Designing a minibinder against PurS

The starting design is a 72-residue minibinder that lays its third strand alongside a strand of its target, the phosphoribosylformylglycinamidine synthase subunit PurS from an unclassified Synechococcus. Every structure and binding effect here is a computed guess, presumably reasonable but never measured.

Target sequence: MLRFVARVQVQLRPSVLDPAGEATKAAANRLGISGLQKLRIGKAIELELEAANREEAMASVELLSDRLLANPVIENWSVVLEQME

Starting design: SRIYRLKAVEAKEKKDGFYTIYLFFEDEEGNKPVVALGNIEAKSEEELEEILKEYEKYIGRTLEEVKKVINQ

The predicted pose of the binder on its target:
């Protein structure tokens, strides 16, 4: 068994409104921050797993990302997968 | 920190019209991290090829450079 680290980012699709991002942008304006044109909030998840090979590790992380970490209707995800040892 | 450079780009259809795009990186020591971009919609083979071409422009570029563009 080999050990892998995966760094997953989950973000709303560009076409999907981000109410939390808009609320944060409005709050930043009230703090006196000017010129803020875009603010979108996502999730960053780091995980470690064991698998027989890179292909198995990637398949597991893709399943996790698509089924549990992201809502595939409104979110995209990306994964950086590295072998540790 | 290691410097990983993009070597290849591939796509695989996971469900009708939706793809995972794989970006294969390598460093000088043979480490081969992979980036997967999931749930990517393409309505035709032509649209998919255009998407792939945009990532293929980054072959030879570093993982850090590519990270800046992968969630546009």
């Amino acid at each position: 068994m080999l050990r892998f680290v995966a760094r997953v980012q989950v973000q709303l699709r560009p076409s999907v409104l981000d109410p939390a991002g808009e609320a944060t942008k409005a709050a930043a304006n009230r703090l006196g921050i000017s010129g803020l044109q875009k603010l979108r909030i996502g999730k960053a998840i780091e995980l470690e797993l064991e698998a027989a090979n890179r292909e198995e590790a990637m398949a597991s992380v893709e399943l996790l990302s698509d089924r549990l970490l992201a809502n595939p209707v409104i979110e995209n995800w990306s994964v950086v997968l590295e072998q540790m040892e | 920190s290691r410097i990983y450079r993009l070597k290849a780009v591939e796509a695989k259809e996971k469900k009708d019209g939706f793809y995972t795009i794989y970006l294969f990186f390598e460093d000088e020591e043979g480490n081969k991290p992979v980036v997967a971009l999931g749930n990517i919609e393409a309505k035709s083979e032509e649209e998919l090829e255009e998407i792939l071409k945009e990532y293929e422009k980054y072959i030879g570029r570093t993982l850090e450079e590519v990270k800046k563009v992968i969630n546009q």

Backbone hydrogen bonds pair binder Val34, Ala36 and Gly38 with target Leu81, Val79 and Trp77, respectively. Just past the strand, binder Asn39 meets the target around Pro72, while binder Lys14 and Tyr22 reach Glu62 on a target helix. Each trial mutates the running best, which at first is this starting design.

1. Is the interaction with the target likely to be reinforced by changing alanine 36 to valine and glycine 38 to glutamate? Prediction: No, likely undermined severely. Binder Ala36 rests against target Met58 and Trp77, and Gly38 pairs with the Trp77 backbone, but the variant cannot be placed reliably. Larger side chains may crowd the paired strands, though the two effects cannot be separated. The starting design stays.

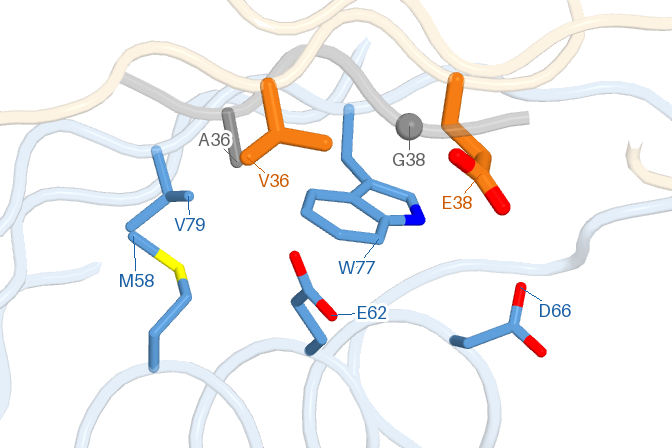
Alanine 36 to valine and glycine 38 to glutamate near target Met58, Glu62 and Trp77, with old side chains gray, new ones orange and target residues blue. The close-ups each come from a single predicted structure, whose polar contacts are dashed; the discussion ignores those that don't recur across predictions.

2. What would you expect from changing lysine 15 to glutamate and glycine 38 to leucine? Prediction: Expect weaker binding, likely. No dependable bound arrangement emerges, and both mutations are dropped. Binder Lys15 lies in a loop without lasting target contact, so suspicion falls on Leu38, which adds bulk where glycine pairs with target Trp77.

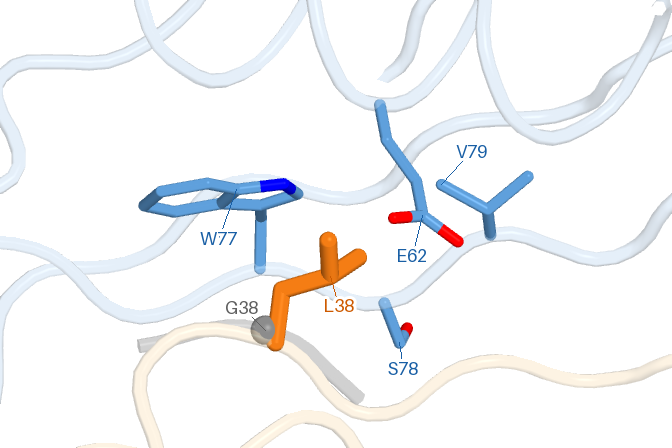
Glycine 38 to leucine beside target Glu62, Trp77, Ser78 and Val79.

3. Would the variant with tyrosine 4 to lysine and threonine 20 to alanine bind less well than the running best? Prediction: Yes, far less well. Binder Tyr4, in a loop, only grazes target Glu82, and Thr20, on the second strand, only grazes target Glu62 and Trp77. Such faint contacts do not explain why the variant has no convincing placement. It is discarded.

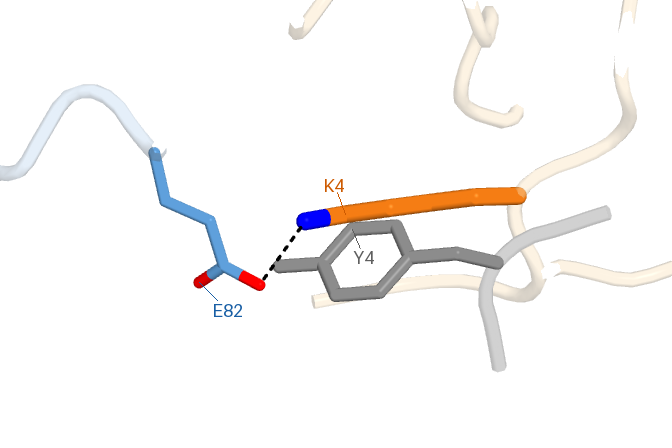
Tyrosine 4 to lysine near target Glu82.

4. Is the interaction likely to be reinforced by changing lysine 14 to histidine and asparagine 71 to leucine? Prediction: No, likely left as is. Histidine, usually uncharged, gives up the salt bridge from the binder's first strand to target Glu62, which suggests that this bridge is dispensable. Near the binder's end, Asn71 skims target Gln9, Gln11 and Ser78, and Leu71 just as lightly meets target Ser78 and Val80. Neither mutation is kept.

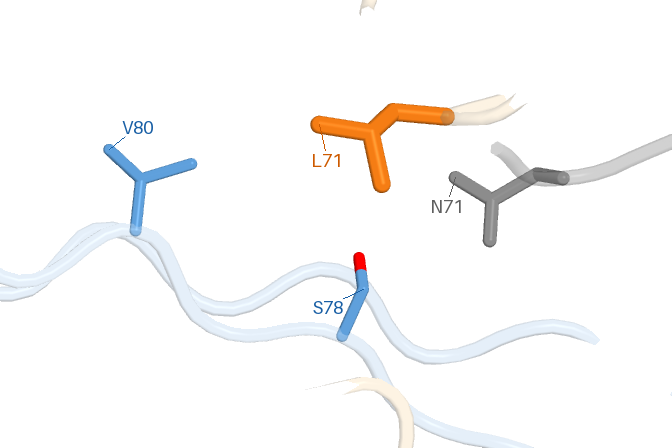
Asparagine 71 to leucine near target Ser78 and Val80, with the old binder overlaid on the new pose.

5. What would you expect from changing phenylalanine 18 to leucine and glycine 38 to leucine? Prediction: Expect weaker binding, likely. Binder Phe18, on the second strand, hardly reaches target Arg13, whereas Gly38 belongs to the strand pairing. Leu38 again leaves the placement uncertain, now with a different companion, which strengthens the inference that it does not fit. The running best is unchanged.

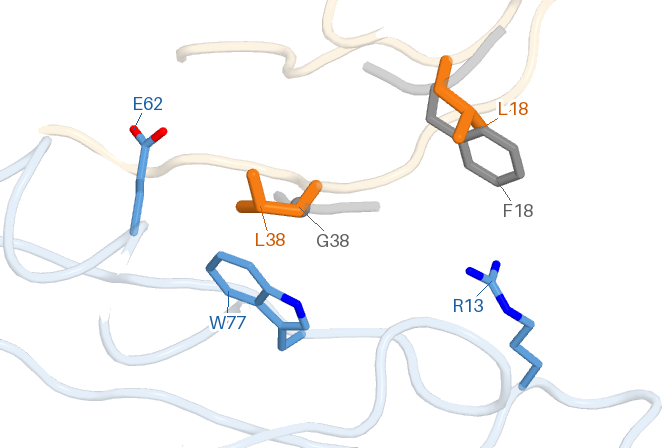
Glycine 38 to leucine and phenylalanine 18 to leucine, with target Arg13, Glu62 and Trp77.

6. Would the variant with alanine 36 to lysine and leucine 37 to isoleucine bind less well than the running best? Prediction: No, about as well. Binder Lys36 keeps alanine's contacts and adds a salt bridge to target Glu62, while Ile37 lies against target Ser78 as leucine does. Binder Phe18 settles against target Arg13, but binder Tyr22 and Lys32 lose their hydrogen bonds to target Glu62 and Arg54. Gains and losses may cancel, and the variant is set aside.

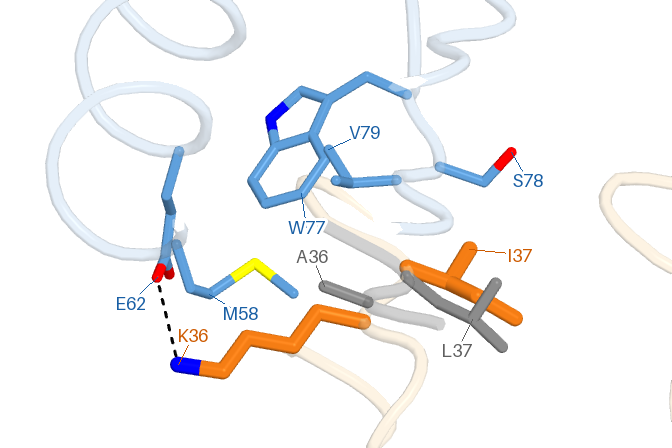
Alanine 36 to lysine and leucine 37 to isoleucine, with target Met58, Glu62, Trp77 and Ser78.

7. Is the interaction likely to be reinforced by changing lysine 67 to phenylalanine and isoleucine 70 to asparagine? Prediction: No, likely left as is. Lys67, on the binder's second helix, brushes target Val80, and Ile70, in the following loop, brushes target Ser78. Neither replacement holds a contact, but there seems little to lose. Neither is carried forward.

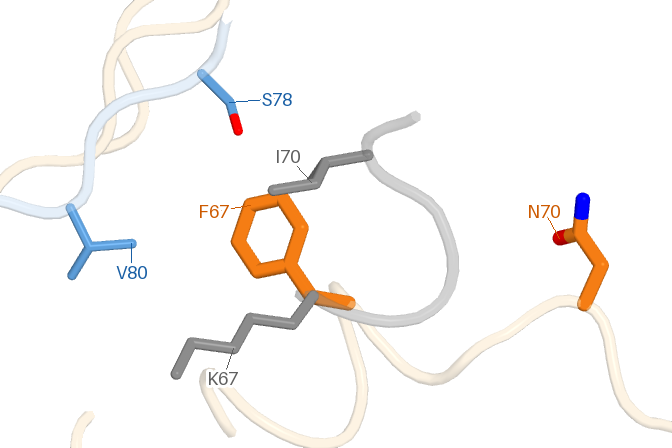
Lysine 67 to phenylalanine and isoleucine 70 to asparagine near target Ser78 and Val80.

8. What would you expect from changing alanine 36 to tyrosine and asparagine 39 to glutamine? Prediction: Expect weaker binding, likely. The variant finds no reliable seat and is dropped. A rigid ring may be too large where binder Ala36 meets target Met58 and Trp77. Alternatively, the longer glutamine may miss the hydrogen bonds that binder Asn39 makes to the backbone of target Pro72 and Glu75.

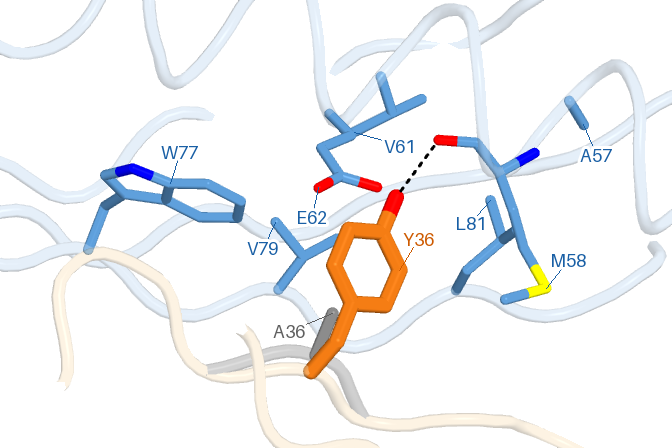
Alanine 36 to tyrosine among target Met58, Val61, Glu62, Trp77 and Val79.

9. Would the variant with isoleucine 3 to threonine and glycine 38 to glutamate bind less well than the running best? Prediction: Yes, less well. Binder Ile3 is a loop residue with no consistent target contact, yet the bound position becomes uncertain, as with every replacement of Gly38 so far. Since neutral leucine and acidic glutamate both fare poorly, size is a likelier cause than charge alone. The starting design remains.

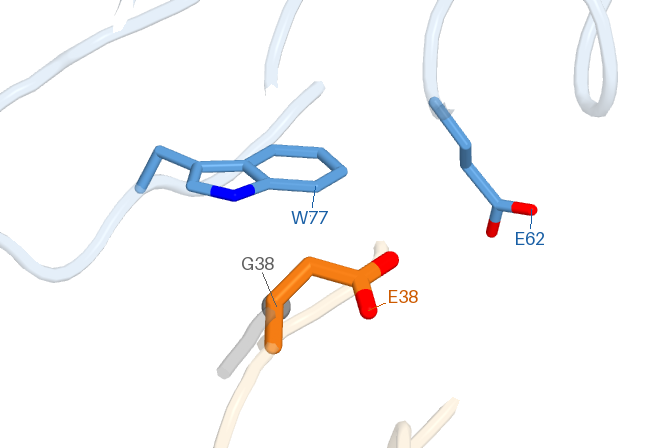
Glycine 38 to glutamate beside target Glu62 and Trp77.

10. Is the interaction likely to be reinforced by changing lysine 14 to arginine and alanine 36 to serine? Prediction: No, likely left as is. Binder Arg14 preserves the salt bridge to target Glu62. Binder Ser36 still meets target Met58 and Val79, but trades contact with target Trp77 for a hydrogen bond to Glu62. That bond may only repay the cost of taking a hydroxyl out of water. The pair is not adopted.

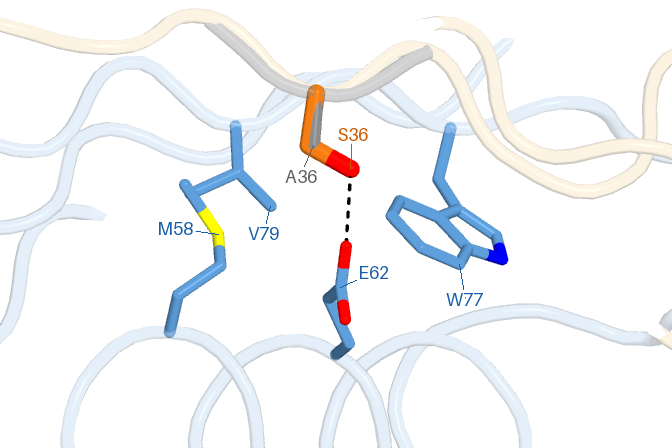
Alanine 36 to serine with target Met58, Glu62, Trp77 and Val79.

11. What would you expect from changing valine 35 to isoleucine and isoleucine 70 to methionine? Prediction: Expect roughly unchanged binding. The binder sits differently, however. Its residue 35 leaves target Val80 for Met58, Trp77 and Val79, and its residue 70 moves from the edge of target Ser78 to Arg54 and Met58. These contacts appear to reflect another arrangement of similar merit, and the running best stands.

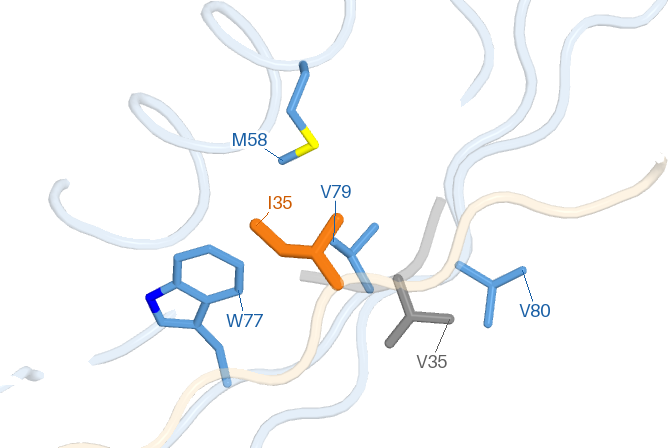
Valine 35 to isoleucine with target Met58, Trp77, Val79 and Val80.

12. Would the variant with lysine 14 to arginine and proline 33 to valine bind less well than the running best? Prediction: No, it would bind better. Binder Pro33 scarcely reaches target Leu81 and Glu82, whereas Val33 rests against Glu82, and valine generally suits a strand better than proline does. Binder Arg14 keeps the bridge to target Glu62 and also appears in the neutral trial 10, so Val33 is the likelier contributor, though it is not tested alone. Both mutations enter the running best.

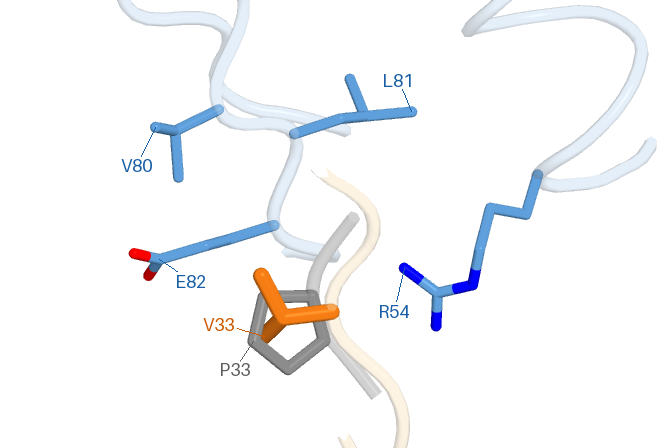
Proline 33 to valine near target Arg54, Val80, Leu81 and Glu82.

13. Is the interaction likely to be reinforced by changing valine 33 to tyrosine and asparagine 71 to serine? Prediction: No, likely undermined. Binder Tyr33 spreads beyond target Glu82 onto Val80 and Leu81, while binder Ser71 loses asparagine's faint contacts. The backbone bond from binder Val34 to target Leu81 disappears, as does the contact of binder Lys67 with target Val80. The ring may pry open this end of the pairing, and the variant is rejected.

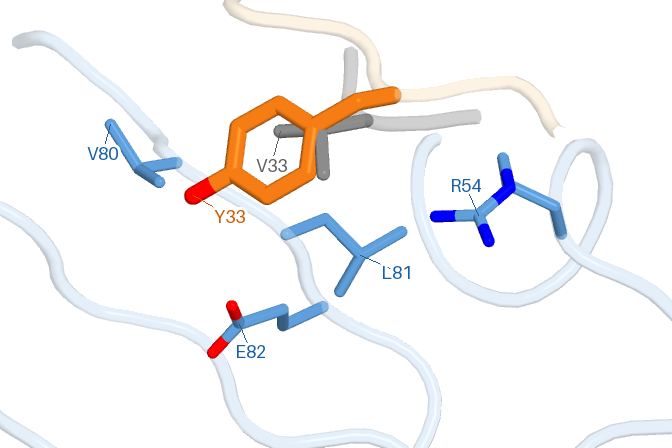
Valine 33 to tyrosine near target Val80, Leu81 and Glu82.

14. What would you expect from changing arginine 2 to lysine and valine 34 to isoleucine? Prediction: Expect roughly unchanged binding. Binder residue 2 has no stable target contact in either form. Binder Ile34 retains valine's contact with target Met58 and backbone bond to Leu81, and also reaches target Arg54, but binder Lys67 slips off target Val80. The extra carbon seems tolerated, though neither mutation is kept.

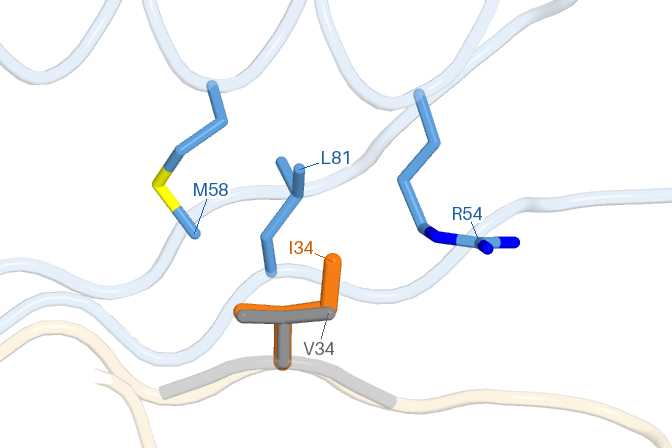
Valine 34 to isoleucine with target Arg54, Met58 and Leu81.

15. Would the variant with lysine 32 to arginine and asparagine 71 to glutamine bind less well than the running best? Prediction: Yes, less well. Binder Gln71 gains hydrogen bonds to target Ser78 and the Arg7 backbone, and leans on target Gln9. On the binder's third strand, however, Arg32 loses the backbone hydrogen bond that Lys32 makes to target Arg54. The contacts do not clearly explain the net loss. Both mutations are dropped.

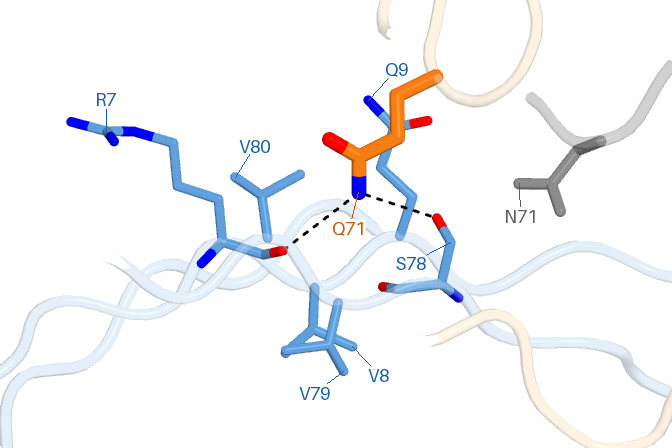
Asparagine 71 to glutamine near target Arg7, Gln9 and Ser78, with the old binder overlaid on the new pose.

16. Is the interaction likely to be reinforced by changing alanine 11 to proline and asparagine 39 to proline? Prediction: Yes, likely reinforced greatly. Binder Pro39 stays against target Pro72 but gives up asparagine's hydrogen bonds to target Arg13, Pro72 and Glu75. Pro11, on the binder's first strand, has no regular target contact, like the alanine it replaces, while nearby Arg14 switches its salt bridge from target Glu62 to Asp66. Proline restricts the backbone, so either mutation might hold the binder in a favorable shape. Both join the running best.

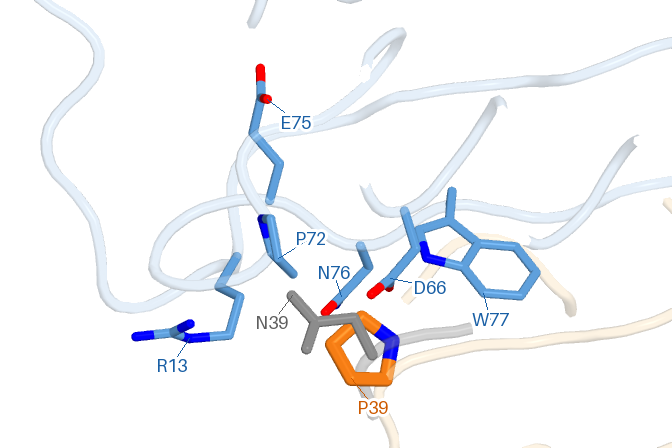
Asparagine 39 to proline near target Arg13, Asp66, Pro72 and Glu75.

17. What would you expect from changing tyrosine 22 to methionine and valine 33 to isoleucine? Prediction: Expect weaker binding, likely. Binder Ile33 meets target Glu82 as valine does. Met22, on the binder's second strand, lacks tyrosine's hydroxyl and ring, and loses both the hydrogen bond and the close fit to target Glu62. That is the more plausible cause, despite a new salt bridge from binder Lys12 to the same glutamate. The running best holds.

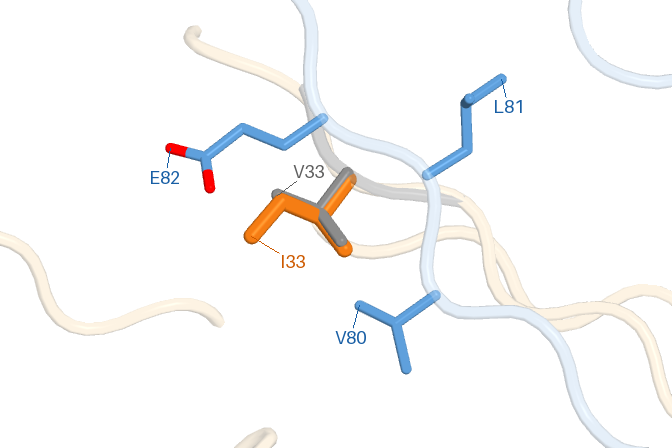
Valine 33 to isoleucine near target Val80, Leu81 and Glu82.

18. Would the variant with valine 35 to tryptophan and lysine 67 to arginine bind less well than the running best? Prediction: Yes, far less well. Binder Val35 and Lys67 both lie against target Val80. Trp35 stays there, but Arg67 does not, and binder Ala36 loses contact with target Glu62. The large ring may displace its neighbors, although arginine could share the blame. Neither is retained.

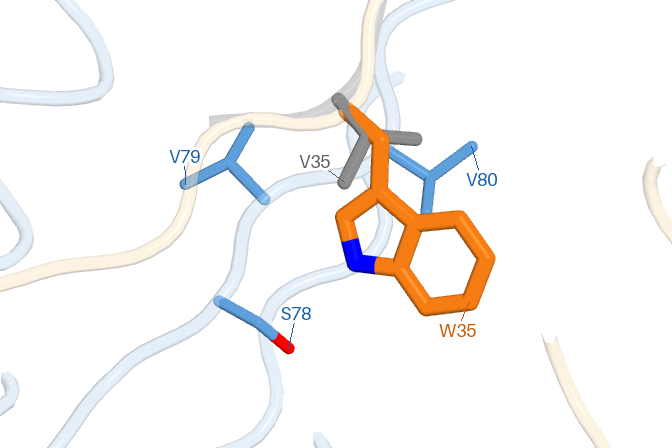
Valine 35 to tryptophan beside target Ser78, Val79 and Val80.

The overall best is the design from trial 16, predicted to bind far better than the start. It carries alanine 11 to proline, lysine 14 to arginine, proline 33 to valine and asparagine 39 to proline.

Final design: SRIYRLKAVEPKERKDGFYTIYLFFEDEEGNKVVVALGPIEAKSEEELEEILKEYEKYIGRTLEEVKKVINQ

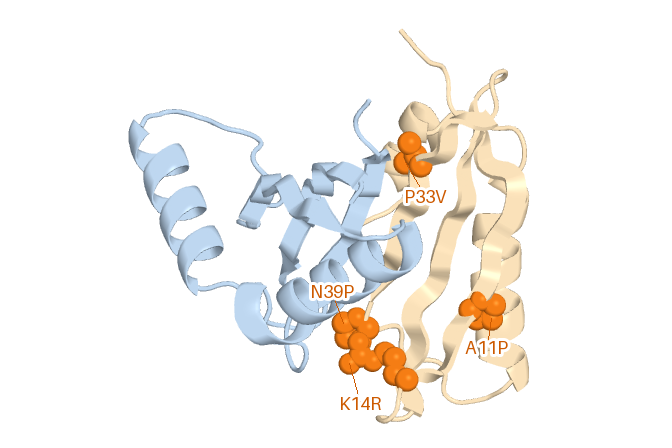
The whole final complex, with the target pale blue, the binder pale orange and side chains that differ from the start as orange spheres.

The predictions favor a binder that preserves the backbone pairing of its residues 34, 36 and 38 with target Leu81, Val79 and Trp77. Along that strand they favor modest aliphatic side chains: valine at 33 and 35, valine or isoleucine at 34, and leucine or isoleucine at 37. Position 38 does best as glycine, while 36 accepts alanine, serine or flexible lysine.

Around the strand, they favor binder Tyr22 against target Glu62, and binder Pro39 against target Pro72, accompanied by binder Pro11. A basic residue at binder position 14 complements the target's acidic helix but does not appear essential. Binder Lys32, Lys67 and Asn71, near target Arg54, Val80 and Ser78 respectively, show no benefit from replacement.

The changes to avoid, all inferred from paired mutations, are bulk at binder position 38, aromatic rings at 33, 35 or 36, and the loss of Tyr22. Binder Tyr4 and Thr20 also deserve caution despite their faint contacts. Extra hydrogen bonds and salt bridges do not reliably improve predicted binding, and an uncrowded, well-paired strand appears to matter more.